# A helical minibinder against a DUF559 domain

A tyrosine projects from a helix in this site on a DUF559 domain-containing protein from Bacteroidota, with acidic strand residues and a small hydrophobic patch nearby. All structures and outcomes here were computed, and none came from an assay.

Target: MLSVNSKLNHPIYHGAKAKTLSKAHDLRLDMTPMERVLWNELRNKKVLGYRFRRQHAISQFIVDFYCHEAKLVIEVDGGYHTIPDQKEYDEGRTAELENLGLKLIRFTNKEVELDIKKVINQITNYLQHFAPPKSSPVGRT

Starting binder, 67 residues: MREEFREMLIAMDFMLRRLRKKLPPEEYREYFKKFLRLRRAFFEEGGDYDPEEIRRLYREFMRLLRQ

Predicted complex (target, then binder):
Amino acid sequence: MLSVNSKLNHPIYHGAKAKTLSKAHDLRLDMTPMERVLWNELRNKKVLGYRFRRQHAISQFIVDFYCHEAKLVIEVDGGYHTIPDQKEYDEGRTAELENLGLKLIRFTNKEVELDIKKVINQITNYLQHFAPPKSSPVGRT
Amino acid sequence: MREEFREMLIAMDFMLRRLRKKLPPEEYREYFKKFLRLRRAFFEEGGDYDPEEIRRLYREFMRLLRQ
Repeated sequence: MLSVNSKLNHPIYHGAKAKTLSKAHDLRLDMTPMERVLWNELRNKKVLGYRFRRQHAISQFIVDFYCHEAKLVIEVDGGYHTIPDQKEYDEGRTAELENLGLKLIRFTNKEVELDIKKVINQITNYLQHFAPPKSSPVGRT
Repeated sequence: MREEFREMLIAMDFMLRRLRKKLPPEEYREYFKKFLRLRRAFFEEGGDYDPEEIRRLYREFMRLLRQ
């Protein structure tokens, strides 16, 4: 018997609740232009065969992009504004995501717009160093 | 009931990242301050939160995103 709790406990959600998953779904179609540019490069496992999810619920947050295999969160234009209360809030958000064992990489809209190749290279470099290569033999001992 | 408002606050965090690009900076700042106060009351101050204010702000964010 499949229960709502067994689906909600799936590791890709890191404890997100059912209503968080529903609200994330309701918001998915409202990507910004630069999020759409980046998504077109990430989708369909186009970067080293890793699956990315867009507008993904994690814990108490909804993040722009998430790769579970690499424990990687990617956000466009996150955290660069300098309102004092905003900075403190963004730092706490980052700390909570990192406490879950996740890496957070942020790009500005300008970086995505002006040099998407460099953005993808940075993501590729992380993926190559974080997870074992897909072709690695199982049971190396 | 409490879970409903938790989910609204989580969604509002995401909606604010969209609104930052649509609203004049001063208007955005006022909405962010309201959000932050409500979130702190909910998560950090013993859960003494105002459900009607959360609903009202959530509906306001949804309205602003439709513009």

The binder's first helix lay across the target's strands, and its second covered the stretch from target Ile83 to Tyr89. Each step was compared with the best design so far, called the reference.

## 1. Phe14→Met, Arg40→Lys

With Phe14→Met and Arg40→Lys, the predicted grip loosened. Binder Phe14, in the first helix, had rested against target Leu27, Gln55 and Ile62. Methionine kept Ile62 and reached Leu29 but left the others, perhaps because a flexible chain covers this patch less well than a ring. Binder position 40 hardly engaged the target either way.

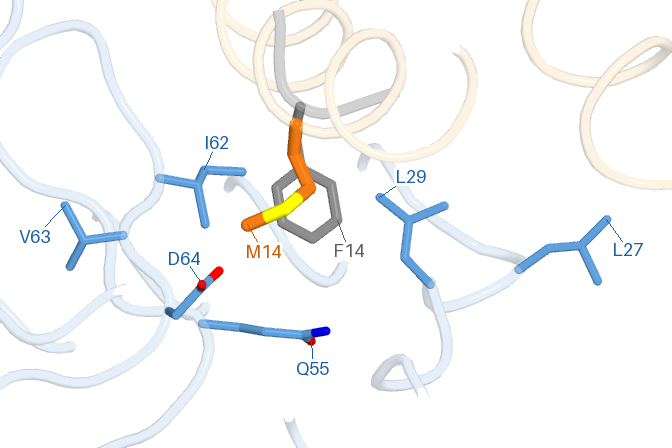
Phe14→Met near target Leu27, Gln55 and Ile62, with the old side chain gray, the new one orange and target residues blue. Each close-up shows one of several predicted models, with close polar atoms joined by dashes; the description keeps to bonds found in a majority of the models.

## 2. Arg18→Lys, Lys33→Tyr

Arg18→Lys with Lys33→Tyr came out positive for computed binding. Binder Lys18 kept the salt bridge to target Glu35 but gave up arginine's hydrogen bond to the Asp30 backbone. On the binder's second helix, Tyr33 turned an idle position into one that lay against target Ile83 and hydrogen-bonded to Asp85. That added surface plausibly helped, though neither replacement was tested alone. Both were carried forward.

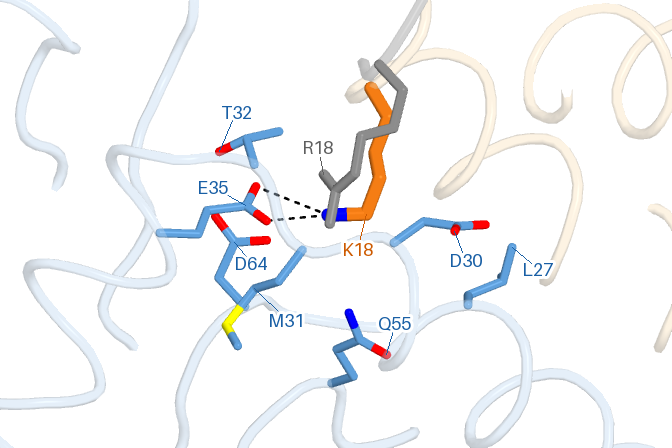
Arg18→Lys beside target Asp30 and Glu35.

## 3. Phe14→Met, Arg17→Tyr, Arg20→Lys

For the Phe14→Met, Arg17→Tyr and Arg20→Lys variant, predicted affinity declined sharply. Binder Arg17, in the first helix, had bridged target Asp64 and Glu75 and hydrogen-bonded to the Ile62 backbone. Tyrosine touched those acids but could not balance their charge, a likely cost. Binder Lys20 preserved the bridges to target Asp77 and Asp90, Met14 lost target Gln55, and the binder moved on the site.

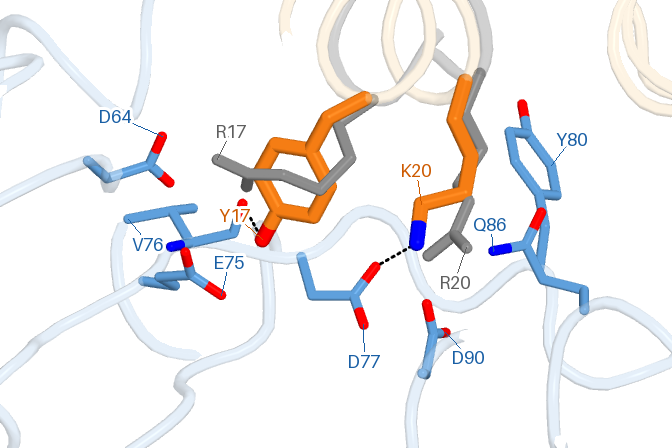
Arg17→Tyr and Arg20→Lys among target Asp64, Glu75, Asp77 and Asp90.

## 4. Ile10→Ala, Arg39→Val

Ile10→Ala with Arg39→Val was detrimental to modelled binding. Binder Ile10 had spanned target Gln60, Phe61 and Ile62, whereas alanine reached only Gln60. On the second helix, Val39 lost arginine's hydrogen bonds to target Gln60 and Tyr89. Either shortening could explain the decline.

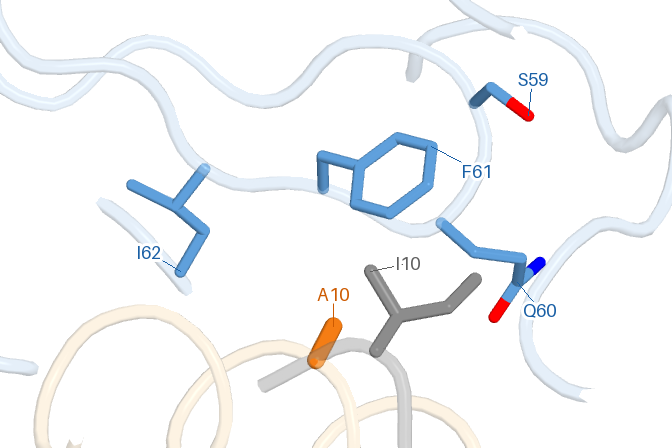
Ile10→Ala opposite target Gln60, Phe61 and Ile62.

## 5. Ile10→Lys, Arg20→Ser

Against the reference, Ile10→Lys with Arg20→Ser likely lost on binding. Binder Lys10 found the backbone of target Ser59 but abandoned hydrophobic Phe61 and Ile62, while Ser20, short and uncharged, forfeited the bridges to target Asp77 and Asp90. The binder settled differently, and its Arg17 let go of the target's Ile62 backbone.

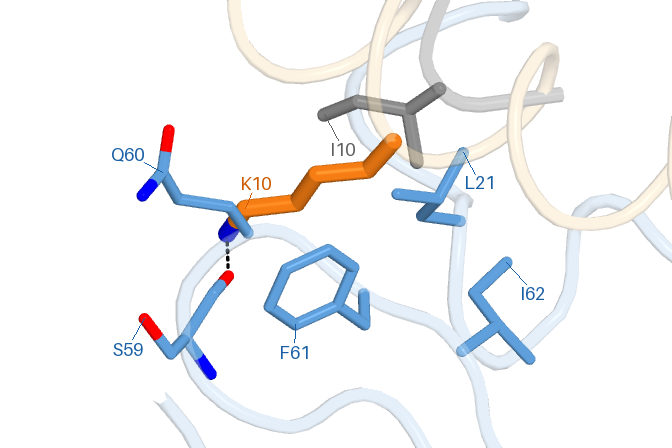
Ile10→Lys near target Ser59, Gln60, Phe61 and Ile62.

## 6. Phe14→Tyr, Phe43→Tyr

With Phe14→Tyr and Phe43→Tyr, the predicted grip neither tightened nor loosened. Both rings kept their partners, and binder Tyr14 added a hydrogen bond to target Gln55, as second-helix Tyr43 did to target Gln60. Such bonds may only repay the cost of taking a hydroxyl out of water. The reference stayed as it was.

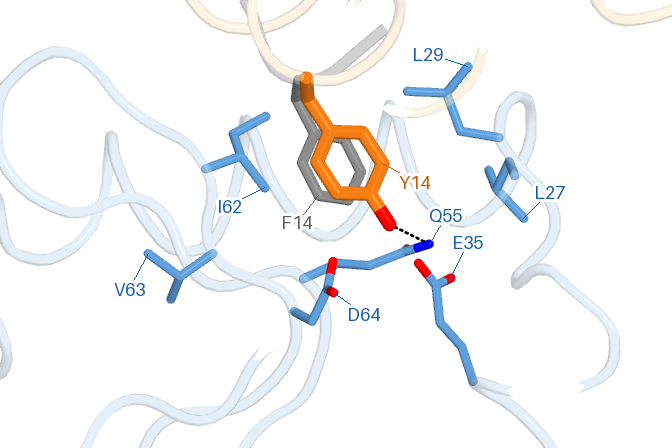
Phe14→Tyr among target Leu29, Gln55 and Ile62.

## 7. Ile10→Val, Asp13→Val

Ile10→Val with Asp13→Val was strongly negative for computed binding. Binder Val10 fell short of target Phe61 and Ile62. One helical turn along, Asp13 had hydrogen-bonded to target Tyr89 and formed a salt bridge with Arg93, neither of which valine can do. Binder Arg17 also lost its backbone hydrogen bond, so the damage seemed to spread.

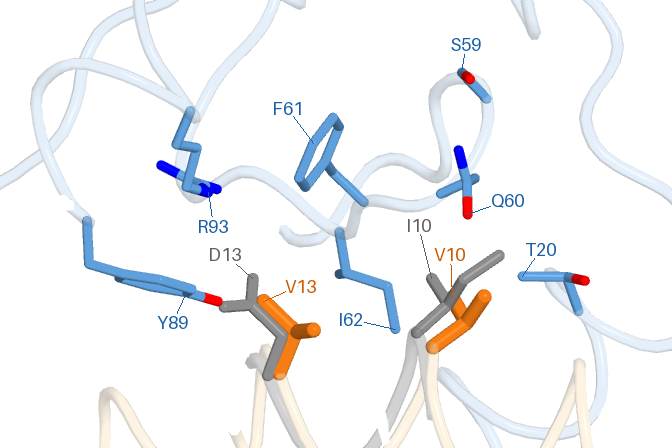
Ile10→Val and Asp13→Val facing target Phe61, Ile62, Tyr89 and Arg93.

## 8. Phe14→Arg, Arg20→Ser, Phe32→Trp

For the Phe14→Arg, Arg20→Ser and Phe32→Trp variant, predicted affinity fell steeply. Binder Arg14 gained bridges to target Glu35 and Asp64, but binder Lys21 lost its own to Glu35, and Ser20 again left target Asp77 and Asp90. Second-helix Trp32 kept phenylalanine's partners, including target Ile83 and Tyr89. The new charge may have competed for acids that were already paired.

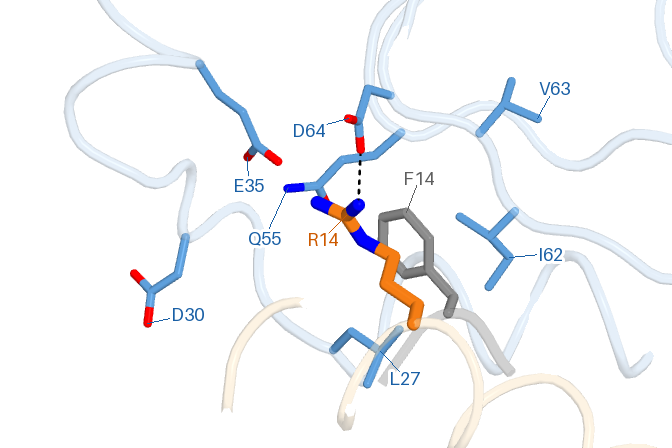
Phe14→Arg near target Glu35, Gln55, Ile62 and Asp64.

## 9. Glu4→Asp, Arg6→His

Glu4→Asp with Arg6→His was neutral for modelled binding and was not kept. Near the binder's N-terminus, Asp4 formed a salt bridge with target Lys19, and His6 traded a hydrogen bond to the target's Ser59 backbone for one to Gln60. Polar contacts at this edge probably counted for little.

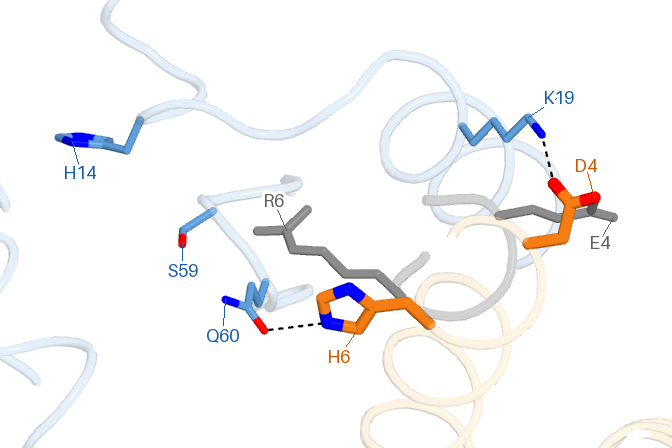
Glu4→Asp and Arg6→His near target Lys19, Ser59 and Gln60.

## 10. Phe43→Gln, Tyr58→Trp

Against the reference, Phe43→Gln with Tyr58→Trp was predicted to lose on binding. Binder Gln43 no longer leaned on target Gln60 as the ring had, and Arg17 lost its backbone hydrogen bond. Position 58, on the binder's third helix, only grazed target Lys23 either way, so the contacts say little about tryptophan's part.

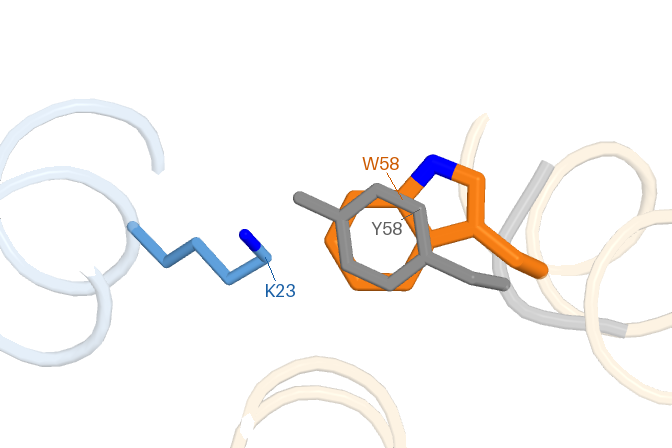
Tyr58→Trp near target Lys23.

## 11. Phe14→Leu, Lys18→Gly, Phe43→Leu

With Phe14→Leu, Lys18→Gly and Phe43→Leu, the predicted grip loosened greatly. Binder Leu14 held target Ile62 but not Gln55, Gly18 gave up the bridge to target Glu35, and Leu43 left target Gln60. Glycine also tends to destabilize helices, which may have contributed to the binder's change of position.

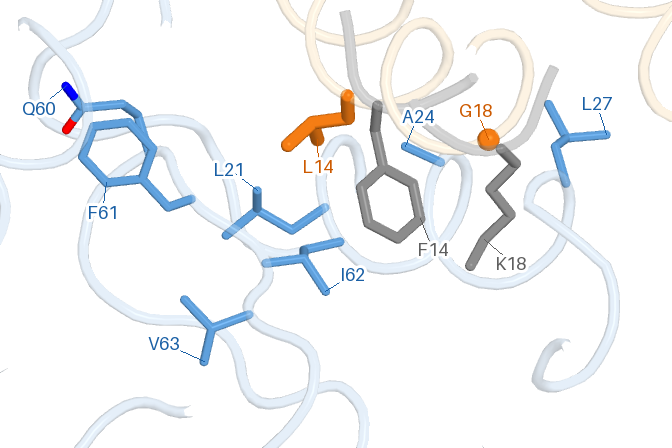
Phe14→Leu and Lys18→Gly, with target Leu27, Phe61 and Ile62.

## 12. Met8→Gln, Lys18→Pro

Met8→Gln with Lys18→Pro was heavily negative for computed binding. Binder Met8 had only brushed target Lys23, and glutamine made no lasting contact. Pro18 removed the bridge to target Glu35 and, lacking a backbone amide hydrogen, probably distorted the first helix. The binder was displaced, its Ile10 leaving target Gln60 and its Asp13 parting from target Arg93.

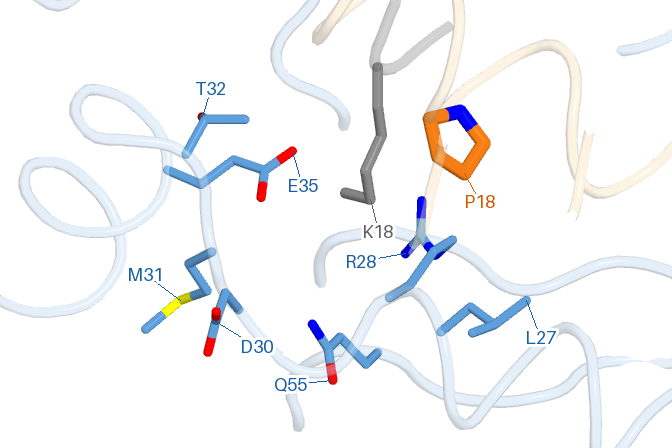
Lys18→Pro near target Thr32 and Glu35.

## 13. Ile10→Phe, Arg17→Leu

For the Ile10→Phe and Arg17→Leu variant, predicted affinity declined markedly. Despite its size, binder Phe10 met only target Gln60, suggesting that shape mattered more than bulk. Leu17 lost the bridges to target Asp64 and Glu75 and the bond to the Ile62 backbone. Binder Lys21 picked up Asp64, apparently without making good the loss.

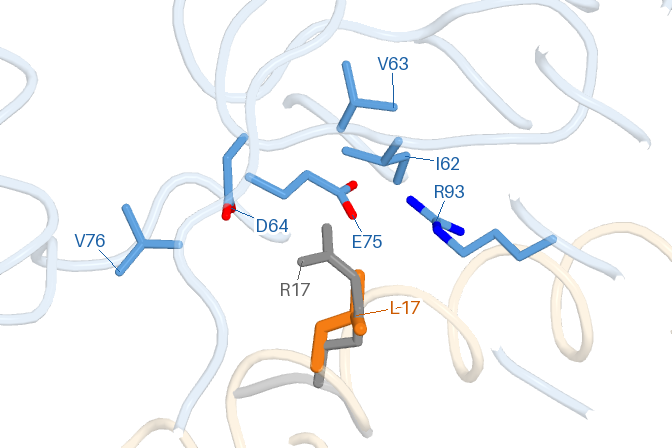
Arg17→Leu facing target Ile62, Asp64, Glu75 and Arg93.

## 14. Ala11→Ile, Phe14→Tyr, Lys21→Asp

Ala11→Ile, Phe14→Tyr and Lys21→Asp together were beneficial to modelled binding. Binder Ile11 reached target Leu27, which alanine had only skimmed, and Tyr14 also met Leu27 while hydrogen-bonding to target Gln55. Binder Asp21 exchanged lysine's links to target Glu35 and Val76 for contact with Gly78 and a hydrogen bond to Asn109. Since Tyr14 had appeared in a tie at step 6, better burial of Leu27 is a plausible but unproven explanation. All three were carried forward.

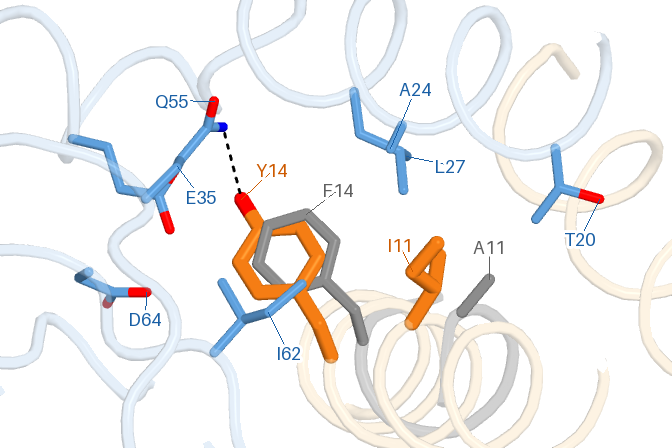
Ala11→Ile and Phe14→Tyr around target Leu27, Gln55 and Ile62.

## 15. Ile11→Glu, Tyr14→Trp, Arg20→Ile

Against the new reference, Ile11→Glu with Tyr14→Trp and Arg20→Ile was predicted to lose on binding by a wide margin. Neither binder Glu11 nor Trp14 held target Leu27. Trp14 hydrogen-bonded to target Asp64, while binder Arg17 lost its bridge to that acid. Ile20 touched target Gly78 but could not pair with Asp77 or Asp90. Hydrophobic cover and charge pairing probably both suffered.

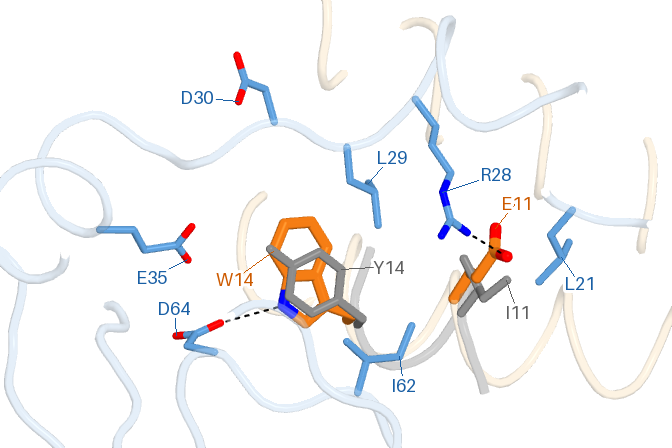
Ile11→Glu and Tyr14→Trp near target Ile62 and Asp64.

## 16. Asp21→Gly, Arg29→Lys

With Asp21→Gly and Arg29→Lys, the predicted grip was essentially unchanged, and the reference stood. Binder Gly21 lost the hydrogen bond to target Asn109, while second-helix Lys29 lay against target Ile83 as arginine had. This suggests that Asp21's bond contributed little.

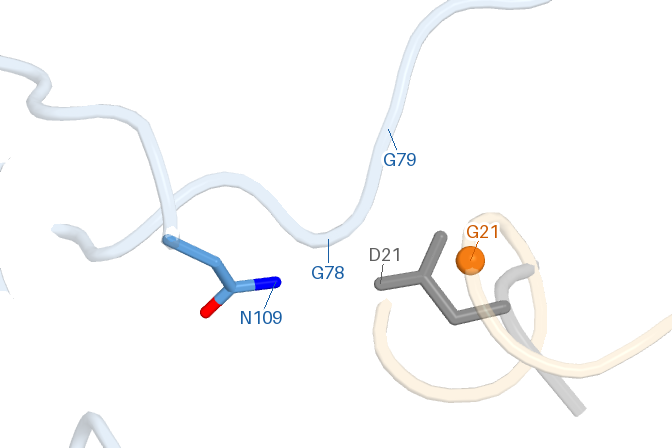
Asp21→Gly beside target Gly78, Gly79 and Asn109.

## What the target wants

The best design came from step 14 and carried Ala11→Ile, Phe14→Tyr, Arg18→Lys, Lys21→Asp and Lys33→Tyr. Its predicted binding was far better than that of the starting design, and its interface was modelled with confidence.

Final binder: MREEFREMLIIMDYMLRKLRDKLPPEEYREYFYKFLRLRRAFFEEGGDYDPEEIRRLYREFMRLLRQ

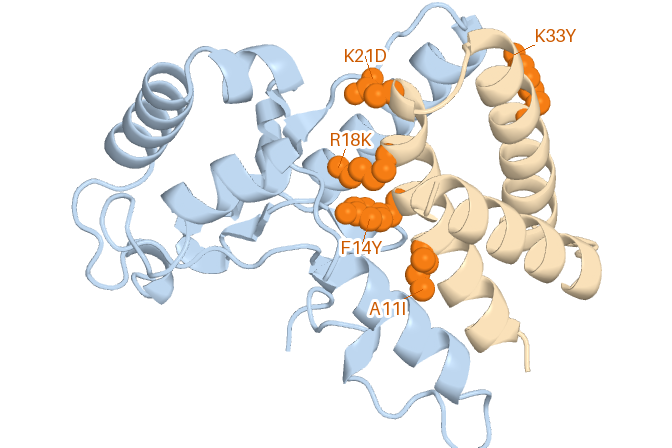
The final complex, with the target pale blue, the binder pale orange and side chains that differ from the start as orange spheres.

Because replacements always came in groups, preferences at single positions remain inferences. On the binder's first helix, the predictions favor isoleucine at 10 against target Phe61 and Ile62, isoleucine at 11 against Leu27, and tyrosine or phenylalanine at 14 against Gln55 and Ile62. They also favor complementary charges: binder Asp13 for target Arg93, with a hydrogen bond to Tyr89; Arg17 for Asp64 and Glu75; Lys18 for Glu35; and Arg20 for Asp77 and Asp90.

On the second helix, the favored design covers target Ile83 to Tyr89 with aromatic rings at 28, 32, 33 and 35, bonds to Tyr89 through Arg39, and sets a ring at 43 against Gln60. Binder positions 4, 6, 21 and 29 appear more tolerant. The predictions argue against removing the charges at 13, 17, 18 or 20, putting glycine or proline at 18, reshaping Ile10, or giving position 14 an aliphatic, charged or oversized side chain.